# Fitting a nanobody to a TIGR04073 family protein

The surface we are looking at was a largely hydrophobic helical face, bordered by polar side chains and a stretch of loop. It belonged to an exosortase system-associated protein of the TIGR04073 family, from Methylococcaceae, and the binder covering it was a 113-residue nanobody.

Target sequence: MKQFRTLTLATAFALMTLASGAQADSAQKFGRGLAGMTCGVLELPGNIVKETRAKGPIGIPVGLALGVGMIVTRELVGVYEFLTAPFPVPPGFRPILSPEYPWDYFK

Starting nanobody: DVQLVESGGGLVQPGGSLRLSCAASESISSFTPLAWYRQGPGEQRELVAVILSGDFTYYADSVKGRFTISRDNAKNMVYLLMSNLRPEDTAVYYCNRYDDEPWGQGTQVTVSS

Every structure and every change in binding here came from a computer's assessment of predicted interfaces, with nothing measured. Residues are numbered sequentially along each chain, not by an antibody scheme.

At the start, the binder's CDR1 spanned helix and loop, CDR2 lay along the helical face, and CDR3 reached the polar border. A script chose the substitutions, and each candidate was compared with its parent, the best design up to that point.

## T32D

We begin in CDR1, where T32 only grazed the target's I96. With aspartate there, the candidate ranked worse. It could not be placed reliably, but a plausible reason was the cost of holding a charge beside a hydrophobic side chain.

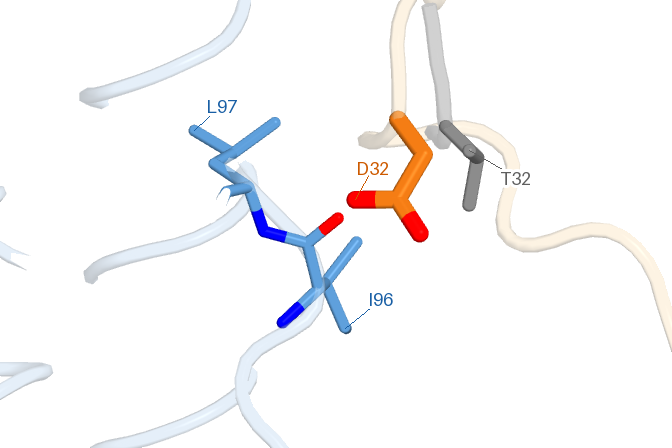
T32D overlaid on the parent's pose, with the old side chain gray, the new one orange, and target I96 and L97 blue. These views use one predicted model apiece and draw its polar contacts as dashes; only those that persist from model to model count as bonds in the text.

## T32W

The same threonine, at the edge of target I96, next became tryptophan. The predicted effect was about neutral, and the parent stayed. W32 settled against I96 while the binder's S29 lost its contact with that residue, so gain and loss may have cancelled.

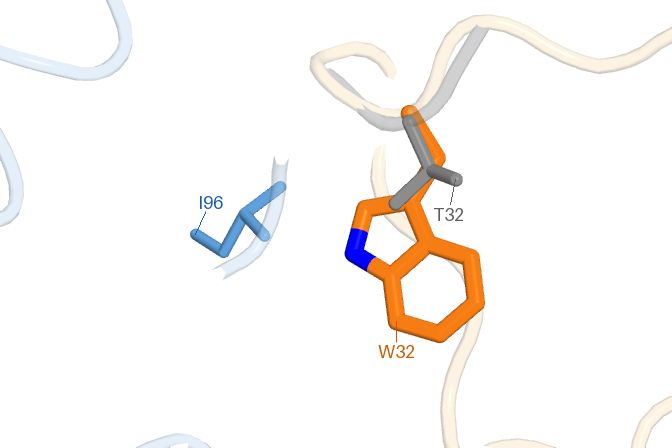
T32W beside target I96.

## S29N, T32S and Y98F

In CDR1, S29 rested on target I96 and T32 brushed it. In CDR3, Y98 hydrogen-bonded to target N47, K50 and E51 and lay against K50, L66 and M70. Changing them to asparagine, serine and phenylalanine was expected to hurt. No dependable pose emerged. The missing tyrosine hydroxyl was a suspect, though its effect could not be separated from the others here.

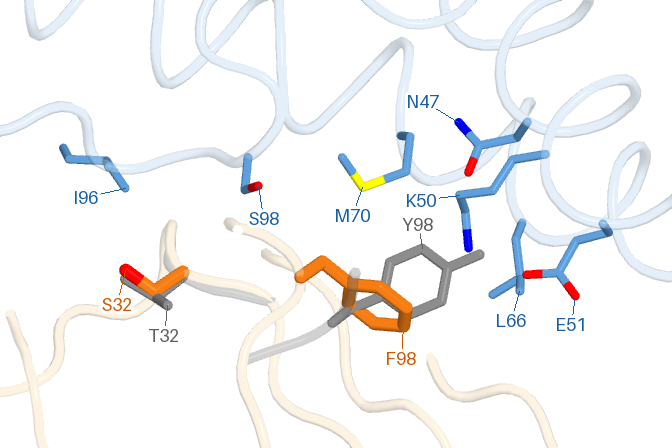
Y98F and T32S on the parent's pose, with target N47, K50, E51, L66, M70 and I96.

## L52Q

Now to CDR2, where L52 sat against the target's G69 and M70. Glutamine in its place ranked worse. Its contacts were uncertain, but a polar amide probably gave up water in this nonpolar spot without finding a partner in return.

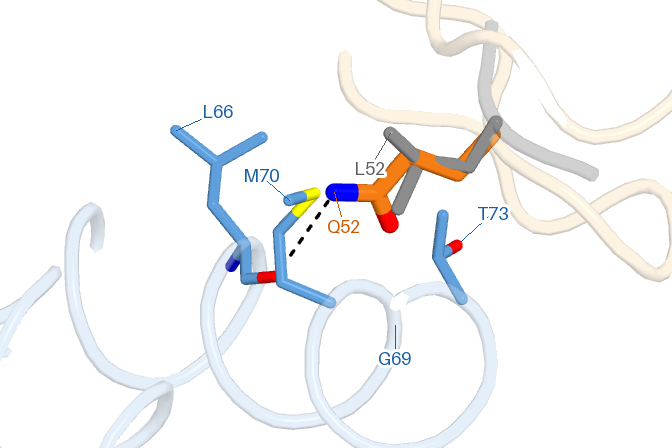
L52Q among target L66, G69, M70 and T73.

## V50A, L52E and Y98F

This candidate shortened V50, which touched target L66, put a charge in place of L52 over target G69 and M70, and removed the hydrogen-bonding hydroxyl of Y98. The predicted effect was negative, and the binding geometry was unresolved. Lost packing, a buried charge or lost hydrogen bonds could each have contributed.

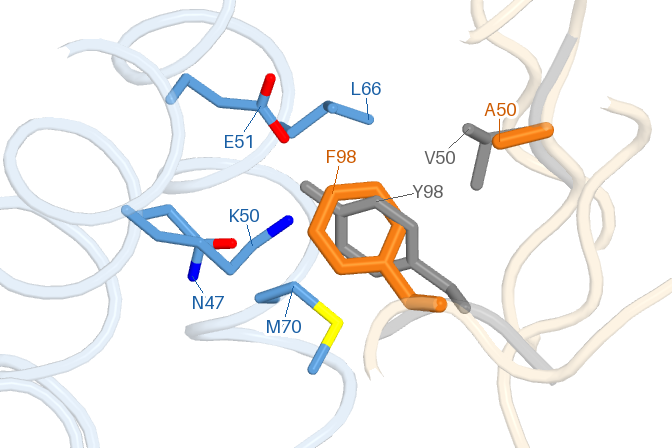
Y98F and V50A on the parent's pose, near target N47, K50, E51, L66 and M70.

## E26D, T32I and P33M

Back in CDR1, E26 formed a salt bridge with target R94, T32 skimmed target I96, and P33 nestled against target M70 and L97. Aspartate, isoleucine and methionine at these positions ranked worse, with no trustworthy pose. The shorter acid may have fallen short of its partner, or the loop may have needed proline's rigidity.

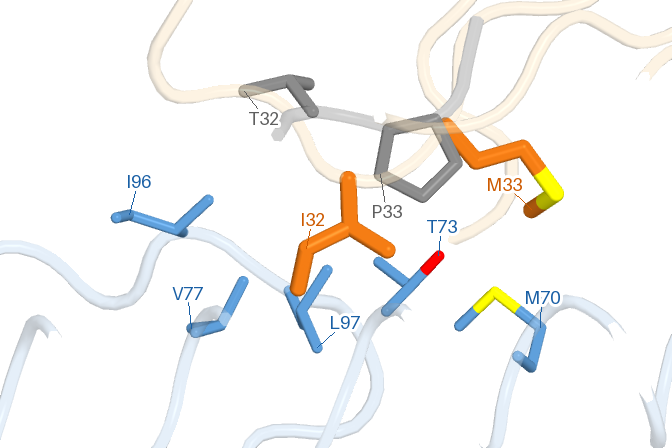
P33M and T32I on the parent's pose, with target M70, T73, V77, I96 and L97.

## F56R

The ring of the binder's F56 covered target G69. Exchanging it for arginine was expected to hurt. The new contacts could not be read with confidence, but glycine leaves a shallow hollow on a helix, which likely suited a nonpolar cover better than a charged one.

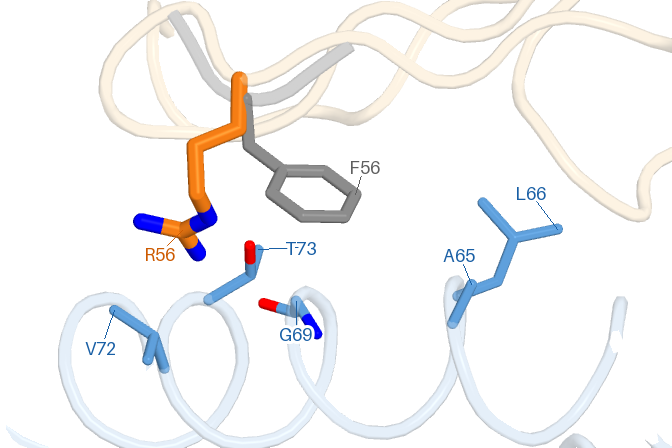
F56R on the parent's pose, facing target A65, L66, G69, V72 and T73.

## F31L, F56I and Y58V

Here aromatic side chains became smaller aliphatic ones. F31 had lain on target L76, V77 and Y80, F56 on target G69, and Y58 on target V62, A65 and L66. The candidate ranked worse and had no clear placement. Trimming them together may have removed too much contact surface, though no single substitution could be blamed.

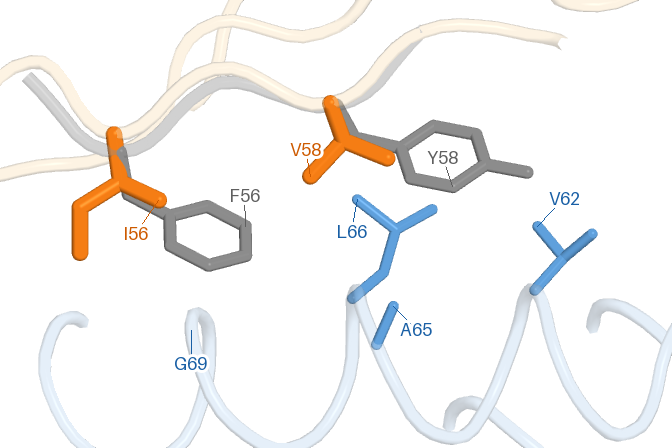
Y58V and F56I on the parent's pose, with target V62, A65, L66 and G69.

## P33I and V50W

Isoleucine replaced P33, which met target M70 and L97, and tryptophan replaced V50, next to target L66. For this pair the predicted effect was negative. Without a reliable structure, we can only suggest that tryptophan crowded the interface or that CDR1 changed shape.

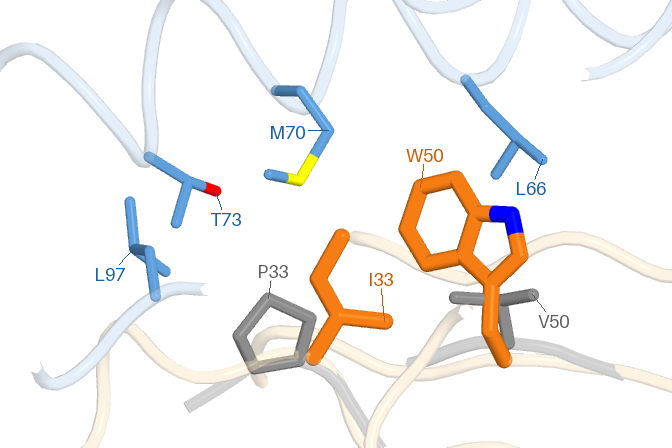
P33I and V50W on the parent's pose, near target L66, M70, T73 and L97.

## Y98F

What about Y98F alone? It kept the ring that touched target K50, L66 and M70, but dropped the hydroxyl from a residue bonded to target N47, K50 and E51. It ranked worse, leaving the starting design as parent. The pose was uncertain, but so minimal a change suggested that the hydroxyl's hydrogen bonding mattered.

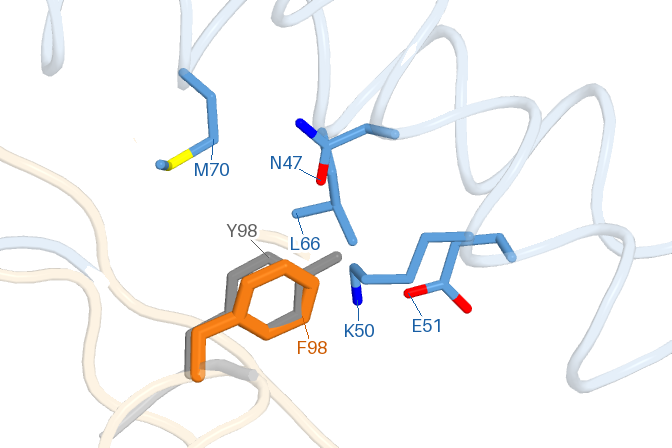
Y98F on the parent's pose, amid target N47, K50, E51, L66 and M70.

## L52M

L52, over target G69 and M70, now became methionine. This substitution was expected to help, and the candidate became the parent. M52 kept the same partners while the surrounding fit shifted: the binder's P33 reached target T73, S53 gained a backbone hydrogen bond to that threonine, and F56 reached target V72. Y98 lost its bond to target E51. Unlike glutamine, methionine is both flexible and nonpolar, which perhaps let its neighbours settle closer.

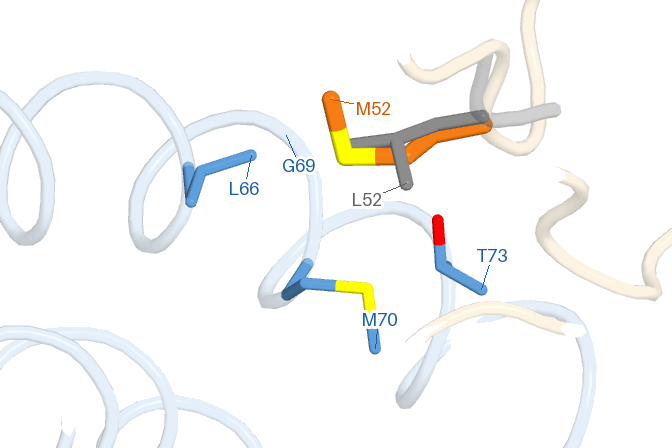
L52M with target L66, G69, M70 and T73.

## F31L and G54L

Leucine replaced both F31, which lay on target L76, V77 and Y80, and G54, which had no lasting contact. The pair ranked better and was carried forward. L31 retained the ring's partners and L54 added contact with target L76, although the binder's F56 left target G69. Wider hydrophobic coverage was a likely reason, but neither substitution was tested alone.

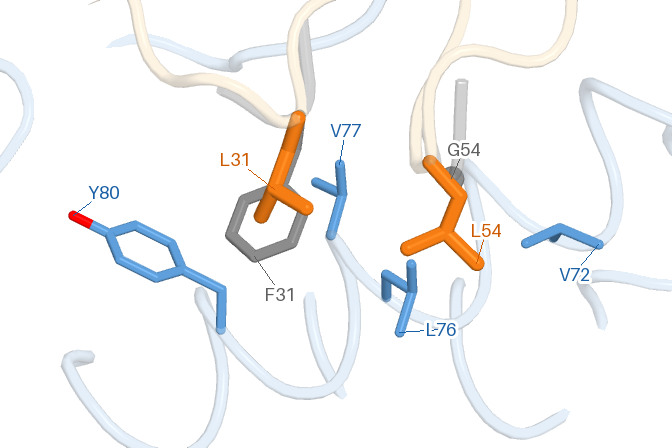
F31L and G54L beside target V72, L76, V77 and Y80.

## D99Q

In CDR3, D99 leaned on target K50 and bonded through its backbone to target S98. With glutamine, the predicted effect was positive, giving a new parent. Q99 kept those contacts, added hydrogen bonds to the target's K50, Y105 and S98 backbone, and pressed against S98 and Y105. You might have preferred an acid near lysine, but glutamine reaches farther and can both donate and accept hydrogen bonds, which probably suited this border.

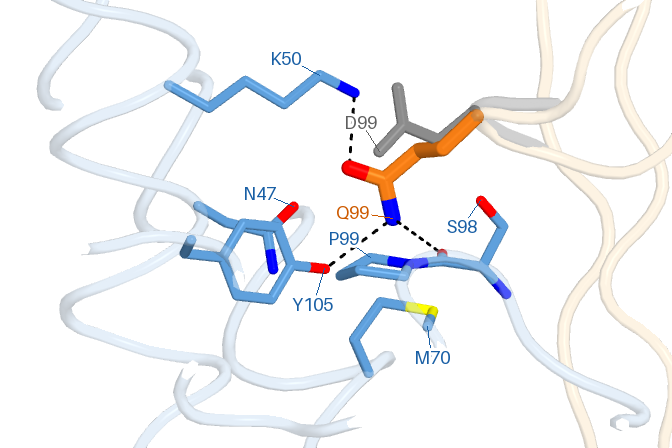
D99Q with target N47, K50, M70, S98, P99 and Y105.

## P33I and Q99D

P33, by now touching target M70, T73 and L97, became isoleucine, while Q99, bonded to target K50, S98 and Y105, reverted to aspartate. The candidate ranked far worse and yielded no credible pose. The reversal presumably broke up the glutamine's network, and a drop larger than the preceding gain suggested that losing proline cost something too.

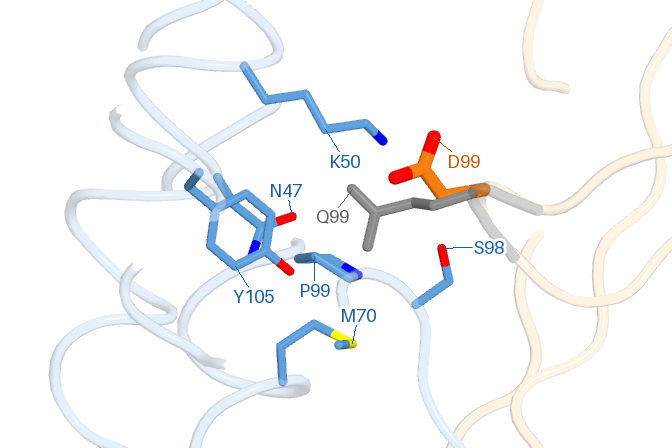
Q99D among target N47, K50, M70, S98, P99 and Y105.

## L31W and D100T

Tryptophan took the place of L31, on target L76, V77 and Y80, and threonine that of D100, which just reached target S98. Together they were expected to hurt, so the parent stood. W31 held target V77 and Y80 but lost L76, T100 remained peripheral, and the binder's V50 regained a lapsed contact with target L66. The bulky indole may have fitted less well than leucine or phenylalanine, though D100T could also have mattered.

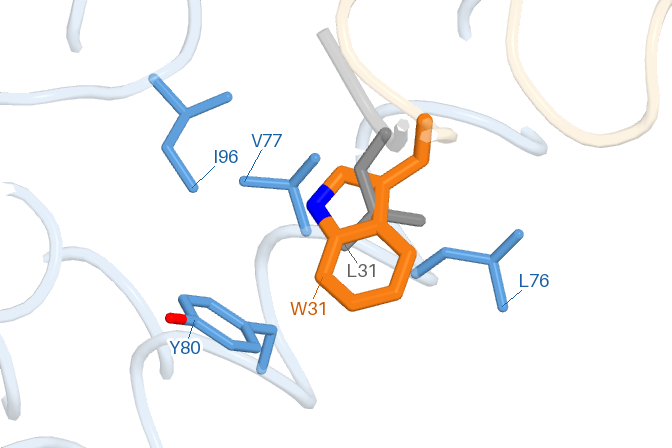
L31W near target L76, V77, Y80 and I96.

## S53A, F56I and D100N

S53 touched target T73 and bonded to it through the binder's backbone, F56 rested on target V72, and D100 grazed target S98. With alanine, isoleucine and asparagine, the candidate ranked better and became the parent. Each new residue kept its predecessor's contacts, including the backbone bond, which needed no serine hydroxyl. Elsewhere, V50 picked up target L66, R97 lost a bond to the backbone of target P95, and Q99's backbone lost its bond to target S98. These contacts did not clearly explain the gain.

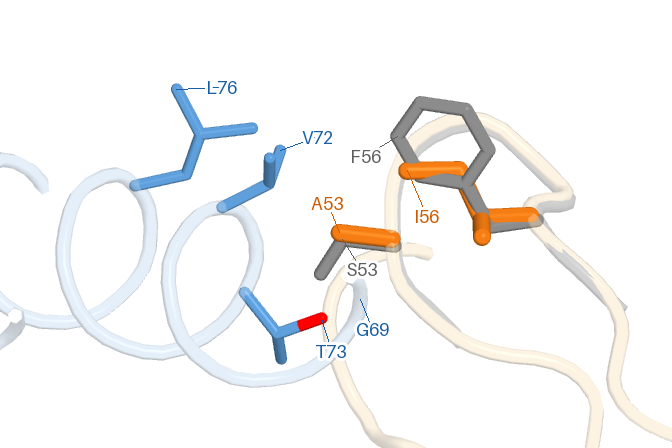
S53A and F56I with target G69, V72, T73 and L76.

## L54R

In this parent, L54 lay across target V72 and L76. When it became arginine, the predicted effect was strongly negative. No reliable placement was found, but the substitution probably both removed leucine's packing and forced a charge against a hydrophobic patch.

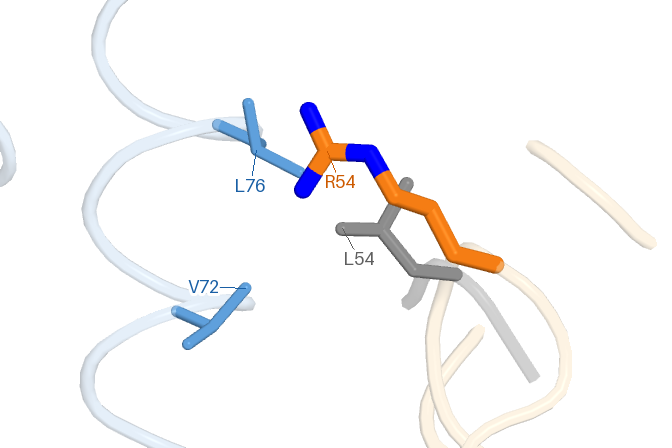
L54R on the parent's pose, beside target V72 and L76.

## D55V and Q99D

Valine replaced D55, which had no consistent partner, and aspartate replaced Q99, with its bonds to target K50, S98 and Y105. This candidate ranked worse and was set aside. V55 found no steady partner either, and D99 kept only a backbone bond to target S98. The lost glutamine network was the likelier cause, in line with D99Q on its own.

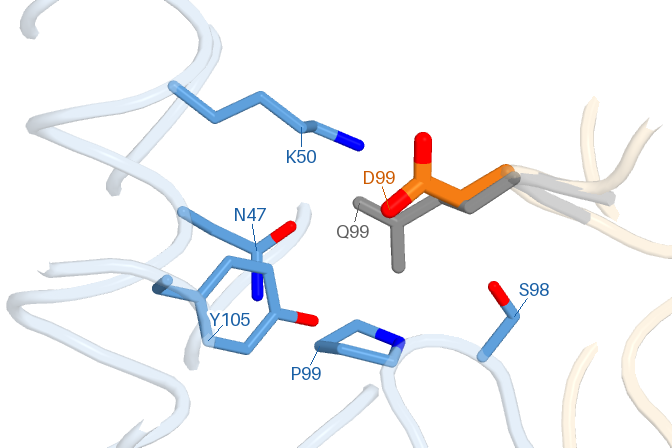
Q99D near target N47, K50, S98, P99 and Y105.

## F31L, L52M, S53A, G54L, F56I, D99Q and D100N together

The best design overall was the one completed by S53A, F56I and D100N. It ranked far better than the starting nanobody, and its interface was predicted with confidence.

Final sequence: DVQLVESGGGLVQPGGSLRLSCAASESISSLTPLAWYRQGPGEQRELVAVIMALDITYYADSVKGRFTISRDNAKNMVYLLMSNLRPEDTAVYYCNRYQNEPWGQGTQVTVSS

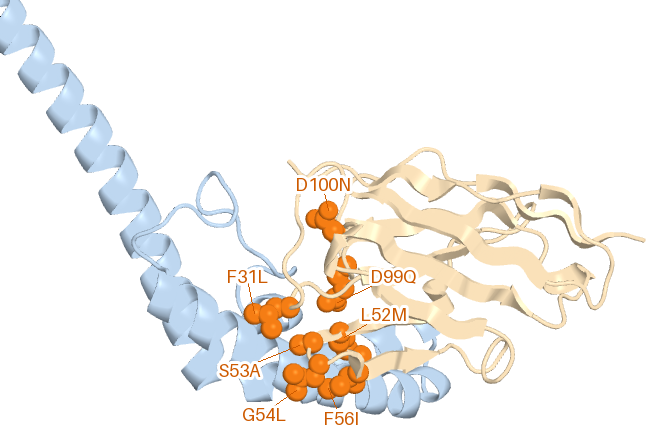
The whole final complex, with the target pale blue, the binder pale orange, and side chains that differ from the start as orange spheres.

So what did this target want? Along its helical face, the predictions favored nonpolar side chains, mostly of moderate size. The binder's L31 covered target L76, V77 and Y80, M52 covered G69 and M70, and L54 and I56 shared V72, with L54 also reaching L76. A53 held target T73 by a backbone bond. P33 seemed worth keeping against target M70, T73 and L97, although it was never changed alone. The binder's V50, Y58 and framework L47 gathered around target L66, and E26 paired with target R94, but their individual contributions went untested.

At the polar border, the predictions favored long, neutral hydrogen-bonding side chains: tyrosine at binder position 98 for target N47 and K50, and glutamine at 99 for target K50, S98 and Y105. They argued against arginine at binder positions 54 or 56, a polar side chain at 52, aspartate at 32 or 99, and removing the hydroxyl of Y98.